Student: The target is a thioesterase domain-containing protein from the Terrabacteria group: MQSFKTLLRVRHYEMDALGHVNNAVYQNYLEQAAIEHSEHLGATLEVYRELGGVFVMRRVEIDYLRPAVAGDTLEVTTWLKEMRGTRAFRRYEIRKHNEDDLLVTAEALWVWVDAKTMRPRPIPNRLSDKFLPTPNLSATE

The starting binder is: MSKKEVYQFVLSFYEKNGLELEDLSEEDFVANFNEEQIEKFLKEELAVFKEKGIDTSKFEKFIKKFEQ

Tutor: Every structure and outcome here is a computed prediction, and no binding has been measured.

Student: The first candidate makes four replacements in the binder: L21Y, D23I, N32E and F33S. What happens?

Tutor: It ranks far worse, so the starting sequence remains the working design. Originally, the binder's D23 forms a salt bridge with target R58, N32 hydrogen-bonds to target P120 and R121, and F33 rests against target G85, T86 and P122. L21 only grazes target R87. The candidate cannot be placed reliably on the target, and no single replacement can take the blame.

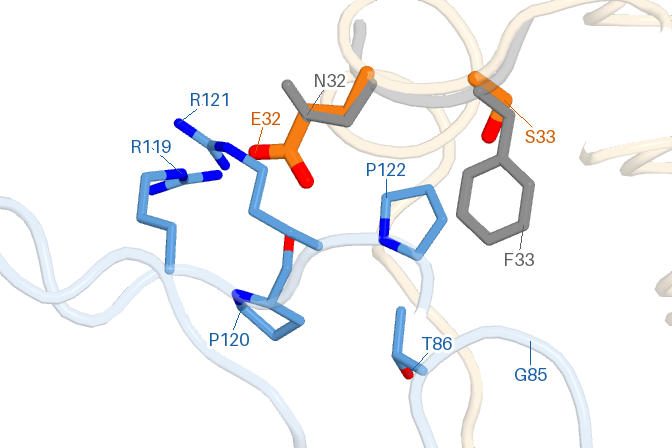
N32E and F33S overlaid on the earlier pose near target G85, T86 and R119 to P122, with old side chains gray, new ones orange and target residues blue. Throughout, dashed lines are the polar contacts of just the one model drawn; the discussion ignores those that don't recur across predictions.

Student: What about F33V alone?

Tutor: That is predicted to diminish binding sharply. From a binder loop, phenylalanine covers target G85, T86 and P122, whereas valine leaves no dependable binding arrangement. Glycine and proline offer good surfaces for a flat ring, and valine is probably too small to span them.

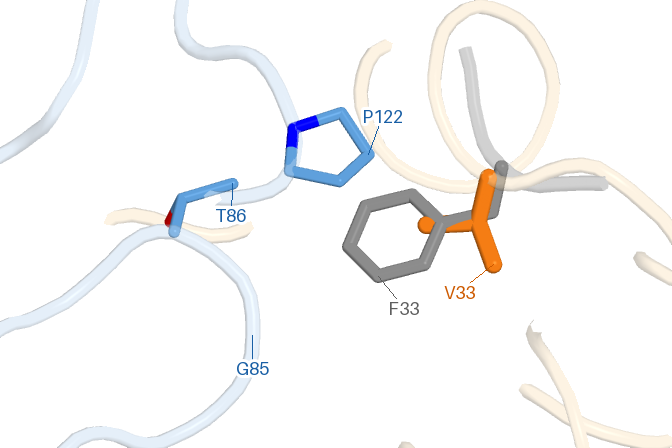
F33V overlaid on the earlier pose, with target G85, T86 and P122.

Student: And N32Y, next door in helix 2?

Tutor: It ranks better and becomes the working design. Tyrosine gives up asparagine's hydrogen bond to the target's P120 backbone, but keeps the one to R121 and lies against both R121 and P122. Elsewhere, binder D28 gains a salt bridge with target R121, and binder D23 trades its packing against target R58 for contacts with T86 and R87. The broad ring may help seat this whole region.

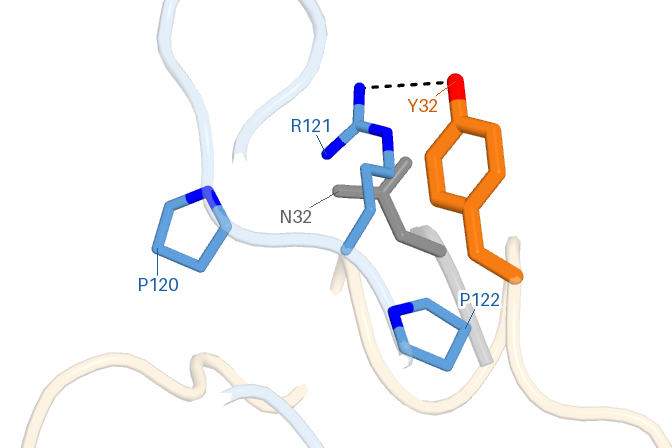
N32Y beside target P120, R121 and P122.

Student: What does E45Q do in helix 3?

Tutor: It is expected to hurt badly, so E45 stays. The glutamate lies against target R84 and forms salt bridges with both R84 and R87. With glutamine, the binder's placement becomes uncertain. Since the two side chains are almost the same size, the missing negative charge is the likely cause.

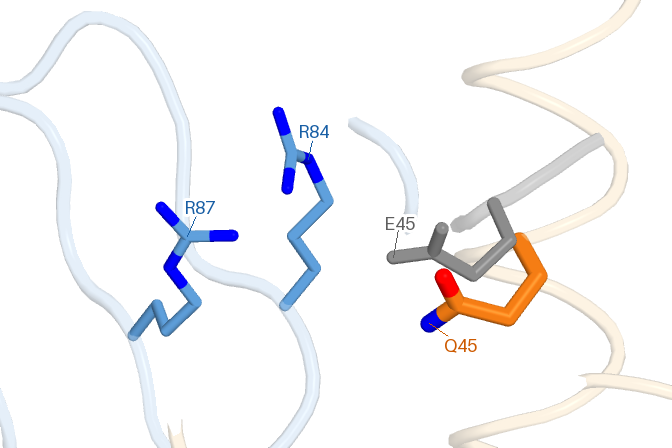
E45Q with target R84 and R87.

Student: How about E67L in helix 4?

Tutor: It is predicted to be tolerated, with no real gain, and is not adopted. Neither side chain makes lasting contact with the target, which may be why losing this charge matters so little.

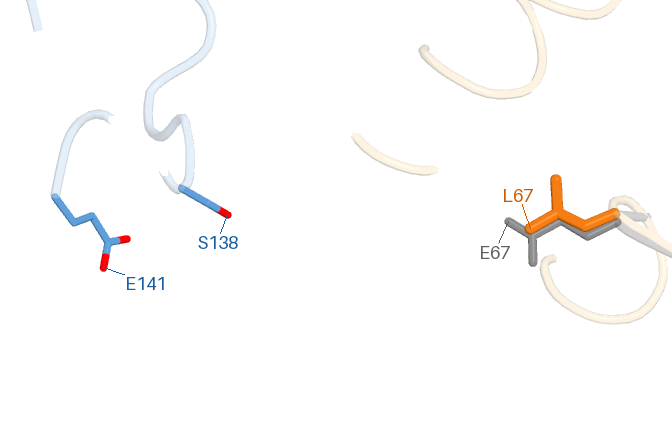
E67L with target S138 and E141.

Student: D23E adds just one methylene group. How does it fare?

Tutor: It is predicted to boost binding greatly, and it joins the working design. This loop residue keeps its salt bridge with target R58, its backbone hydrogen bond to T86 and its packing against R87 and V111. Glutamate also lies along R58. The extra reach plausibly lets it pair charges and fit snugly at once, although the visible change is modest for so large a gain.

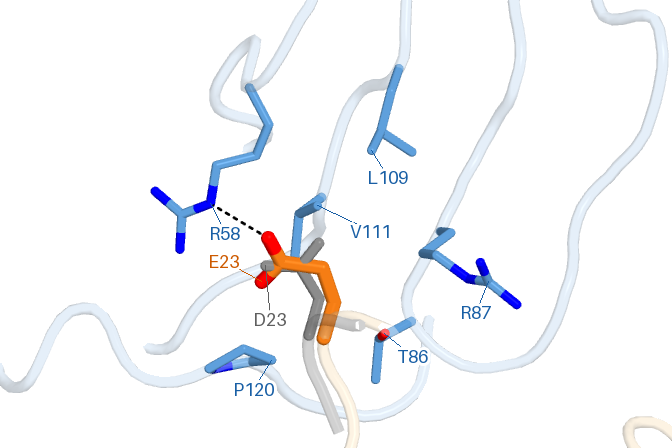
D23E among target R58, T86, R87 and V111.

Student: What happens with E44Q in helix 3?

Tutor: The candidate ranks about the same, so the working design keeps E44. Both side chains touch target R84 and hydrogen-bond to the G85 backbone. Glutamine adds a bond to the target's M83 backbone without evident benefit. Unlike its neighbour E45, this residue does not seem to need a charge.

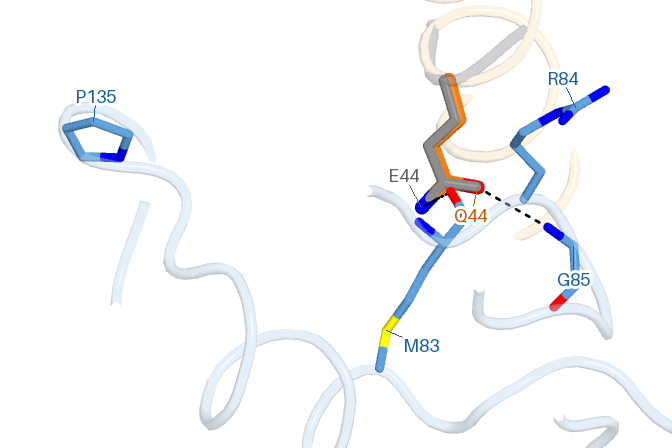
E44Q near target M83, R84, G85 and P135.

Student: And D28W in helix 2?

Tutor: That replacement is predicted to be very damaging and is dropped. Aspartate forms salt bridges with target R119 and R121, while the tryptophan candidate has no trustworthy placement. A large neutral ring cannot supply those charge pairs, and it may also crowd the target's loop.

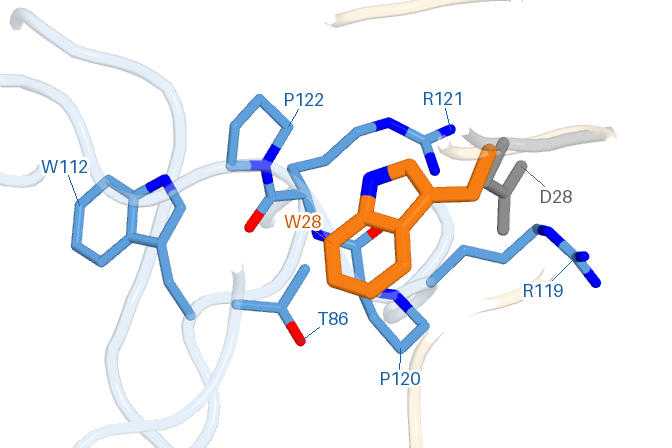
D28W overlaid on the earlier pose, with target T86, W112 and R119 to P122.

Student: Does Q37L, in helix 3, change anything?

Tutor: The ranking hardly moves, and the working design stays as it is. Leucine rests on target P122 just as glutamine does, suggesting that this contact has little need of the polar amide.

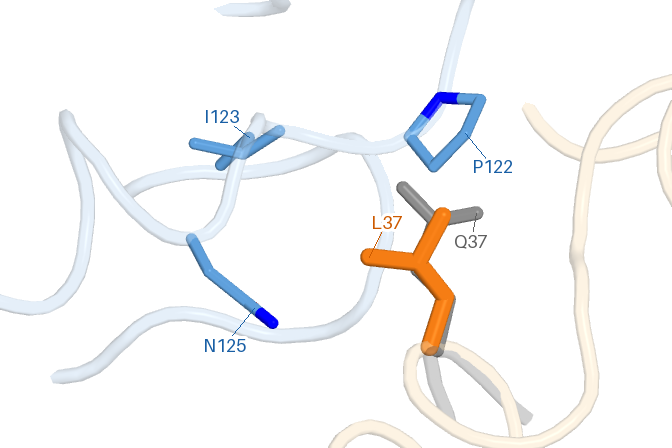
Q37L with target P122, I123 and N125.

Student: Back at binder position 32, what about Y32Q?

Tutor: This candidate is predicted to bind much worse, so tyrosine stays. Glutamine still touches target R121 but loses the hydrogen bond to it and the packing against P122. Binder D28 also loses its salt bridge with target R121, and binder E36 its hydrogen bond to target N125. Both asparagine and tyrosine manage to bond to R121, so geometry probably matters more than simply having a polar group.

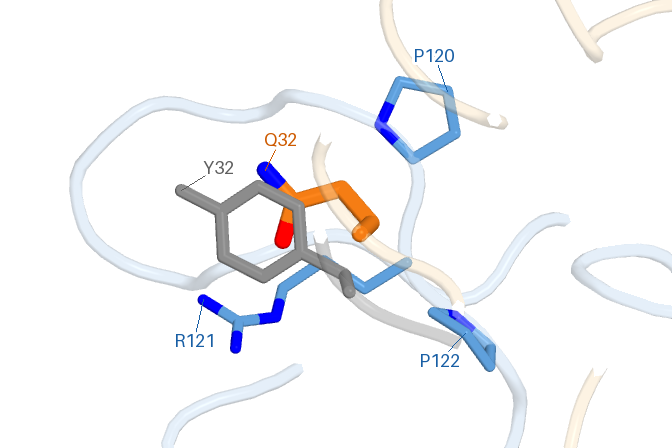
Y32Q beside target P120, R121 and P122.

Student: Suppose Q37L and E44Q come together with L46F and E60K.

Tutor: The combination is expected to help, and all four enter the working design. L37 still meets target P122, while Q44 keeps the contacts with target R84 and G85 and adds packing against M83. The other two positions go from no stable contact to reaching the target's C-terminal stretch: F46, in helix 3, nestles against L137 and T140, and K60, in helix 4, forms a salt bridge with E141. Binder K40 and K43 also pick up target T134.

Since Q37L and E44Q are each neutral alone, the new nonpolar contact and charge pair are an attractive explanation. However, neither L46F nor E60K is isolated here, so the credit belongs to the set.

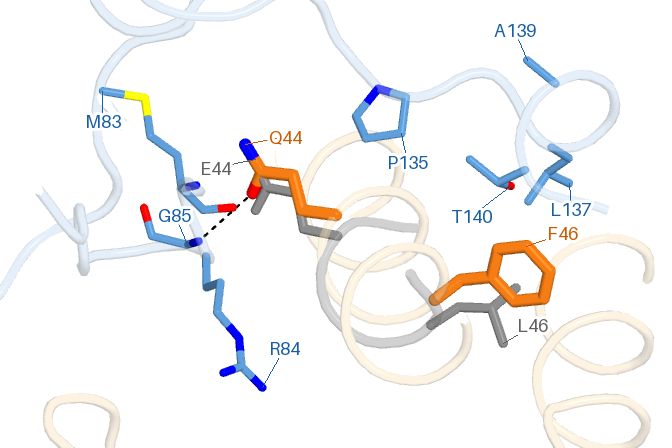
E44Q and L46F with target M83, R84, G85, L137 and T140.

Student: What does reversing a charge with K58E do?

Tutor: Predicted binding is essentially unchanged, and K58 is retained. This helix 4 position has no persistent target partner with either charge, so there is apparently little to gain or lose.

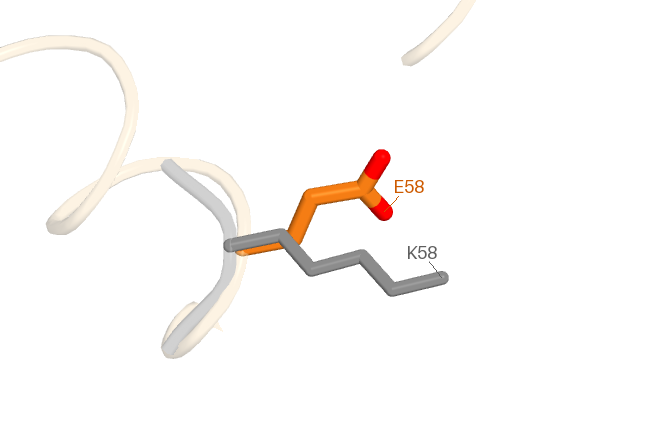
K58E, with no target residue close enough to be drawn.

Student: How do L21K, E36M, F41A and Q44W fare together?

Tutor: They rank far worse and are all discarded. In the working design, E36 hydrogen-bonds to target N125, F41 lies against target R84 and G85, Q44 engages target M83 to G85, and L21 just brushes target R87. No convincing complex emerges for the candidate. Losing a ring and a hydrogen bond, adding bulk, or putting lysine near an arginine could each contribute, but their effects cannot be separated.

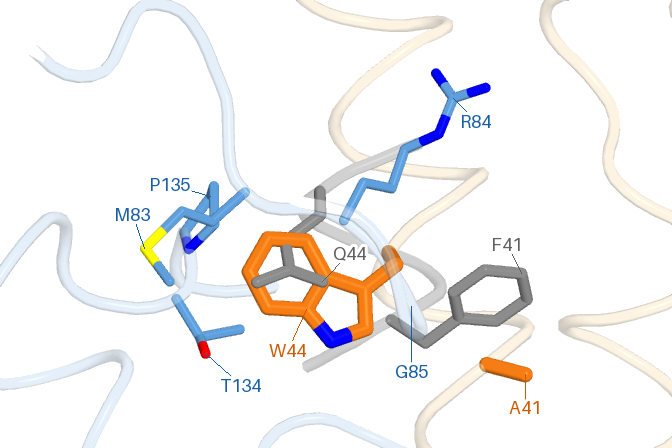
Q44W and F41A with target M83, R84, G85, T134 and P135.

Student: And F66Y in helix 4?

Tutor: It ranks level with the working design and is not taken up. Neither ring engages the target consistently, so the added hydroxyl seems to have no partner there.

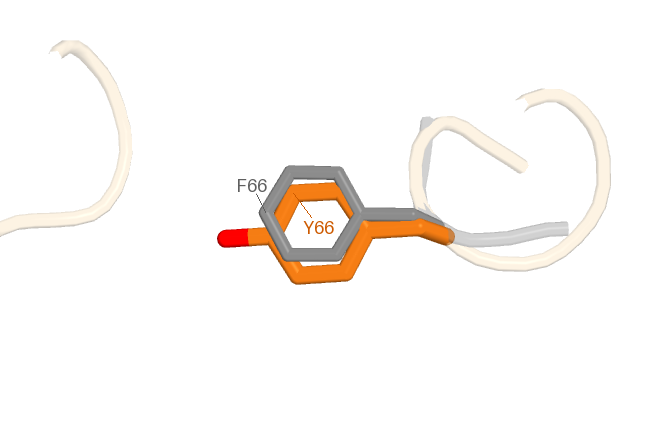
F66Y, with no target residue near enough to show.

Student: What does F33V do in the current working design?

Tutor: It is again expected to hurt severely, and F33 stays. Without the ring over target G85, T86 and P122, the binder has no well-defined placement. The contacts gained elsewhere apparently cannot make up for it.

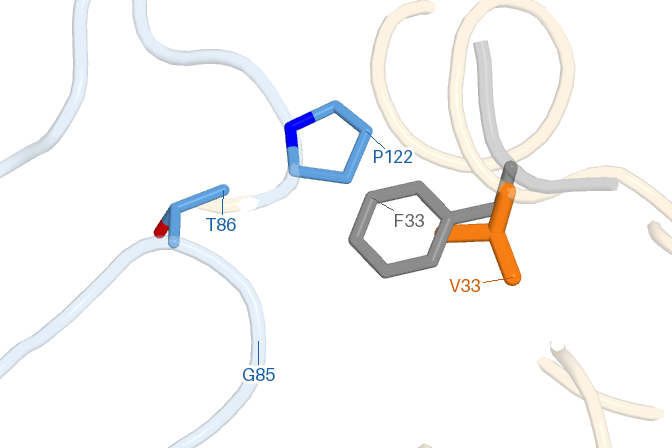
F33V superimposed on the earlier pose beside target G85, T86 and P122.

Student: What about L21F, E22D, E23D and V48Y as a group?

Tutor: The group is predicted to diminish binding substantially, so none is kept. In the binder's loop, F21 makes fuller contact with target R87, and D22 preserves the salt bridge with target R59. D23 pairs with target R58 and R87, but loses the packing against R58 and V111 and the backbone bond to T86. In helix 3, Y48 touches target R84 but, unlike valine, not E82. Among other shifts, binder Y14 loses its hydrogen bond to target R84, and binder K40 exchanges target T134 for N125.

Undoing the favourable D23E is a reasonable suspect, though the other replacements may contribute. Notice that a candidate can gain a salt bridge and still rank worse.

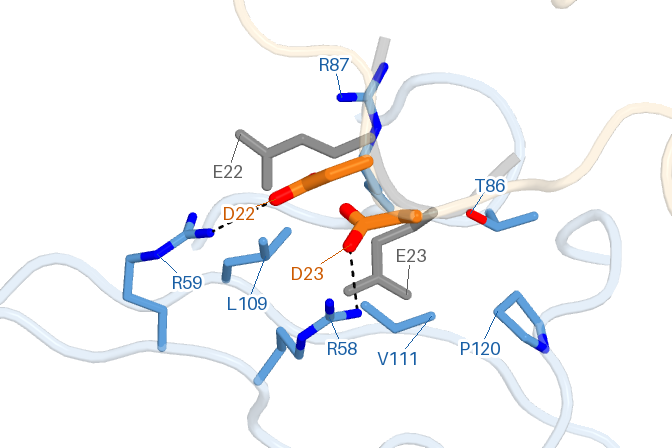
E23D and E22D among target R58, R59, T86, R87 and V111.

Student: How does K50T, in helix 3, compare?

Tutor: It is predicted to be tolerated but offers no advantage, so K50 remains. Lysine touches target T140 and E141 and hydrogen-bonds to the E141 backbone, and threonine holds none of these contacts. Binder K60 also stops packing against target E141, while binder Q44 gains target P135. The contacts do not readily explain why those losses cost so little.

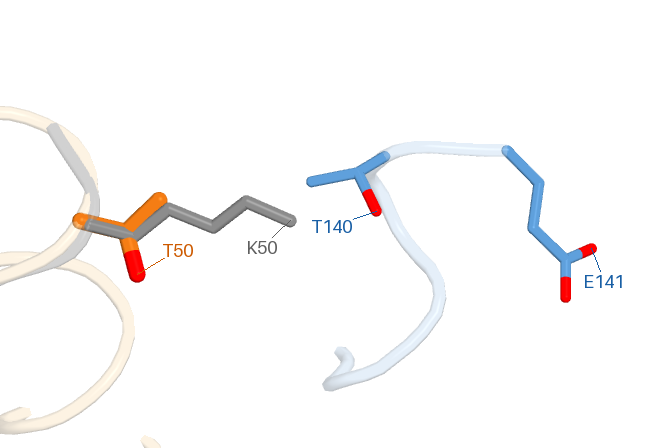
K50T with target T140 and E141.

Student: And E45D?

Tutor: That candidate is predicted to bind far worse and is set aside. In the working design, E45 lies against target R84 and forms a salt bridge with it. With aspartate, no reliable complex is predicted. Glutamine keeps the length without the charge, and aspartate the charge without the length, so this position appears to need both.

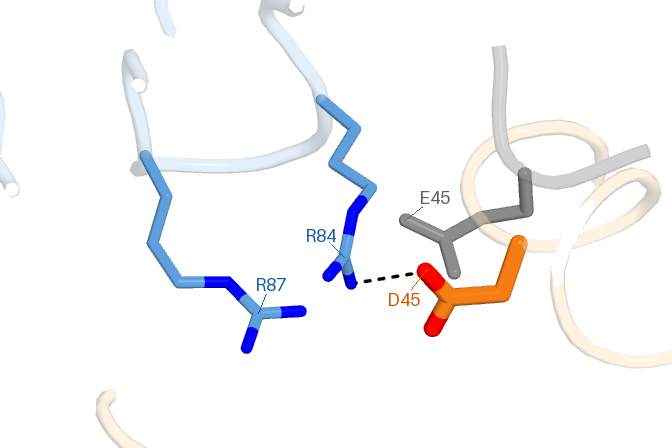
E45D with target R84 and R87.

Student: Which design is best overall?

Tutor: The one carrying D23E, N32Y, Q37L, E44Q, L46F and E60K. It ranks far better than the start, and its interface is predicted with confidence.

Its sequence is: MSKKEVYQFVLSFYEKNGLELEELSEEDFVAYFNEELIEKFLKQEFAVFKEKGIDTSKFKKFIKKFEQ

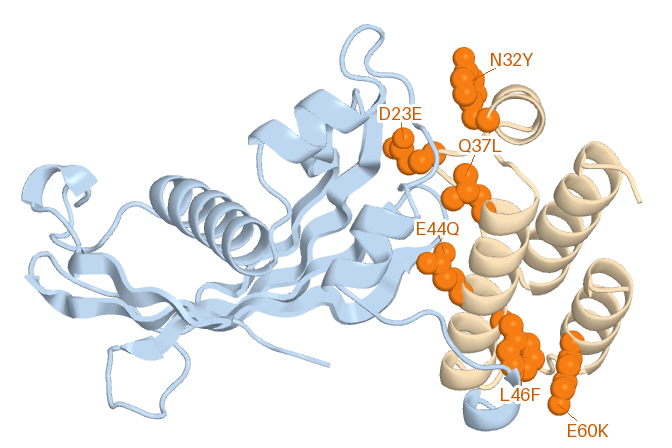
The whole final complex, with the target pale blue, the binder pale orange and side chains that differ from the start as orange spheres.

Student: So what does this target want from a binder?

Tutor: The predictions favour acidic side chains that reach its arginines: binder E23 for target R58, D28 for R119 and R121, and E45 for R84. At positions 23 and 45, glutamate is strongly preferred to aspartate. They also favour aromatic rings against the target's loops, with binder Y32 on R121 and P122, and F33 across G85, T86 and P122. Extending the interface with binder F46 and K60 towards target L137, T140 and E141 looks useful, though the evidence comes only from a combination.

Binder positions 37, 44, 50, 58, 66 and 67 each tolerate the single replacement tried there. To preserve predicted binding, avoid shrinking F33, exchanging Y32 for glutamine, putting a bulky neutral residue in place of D28, shortening E23, or taking either charge or length away from E45.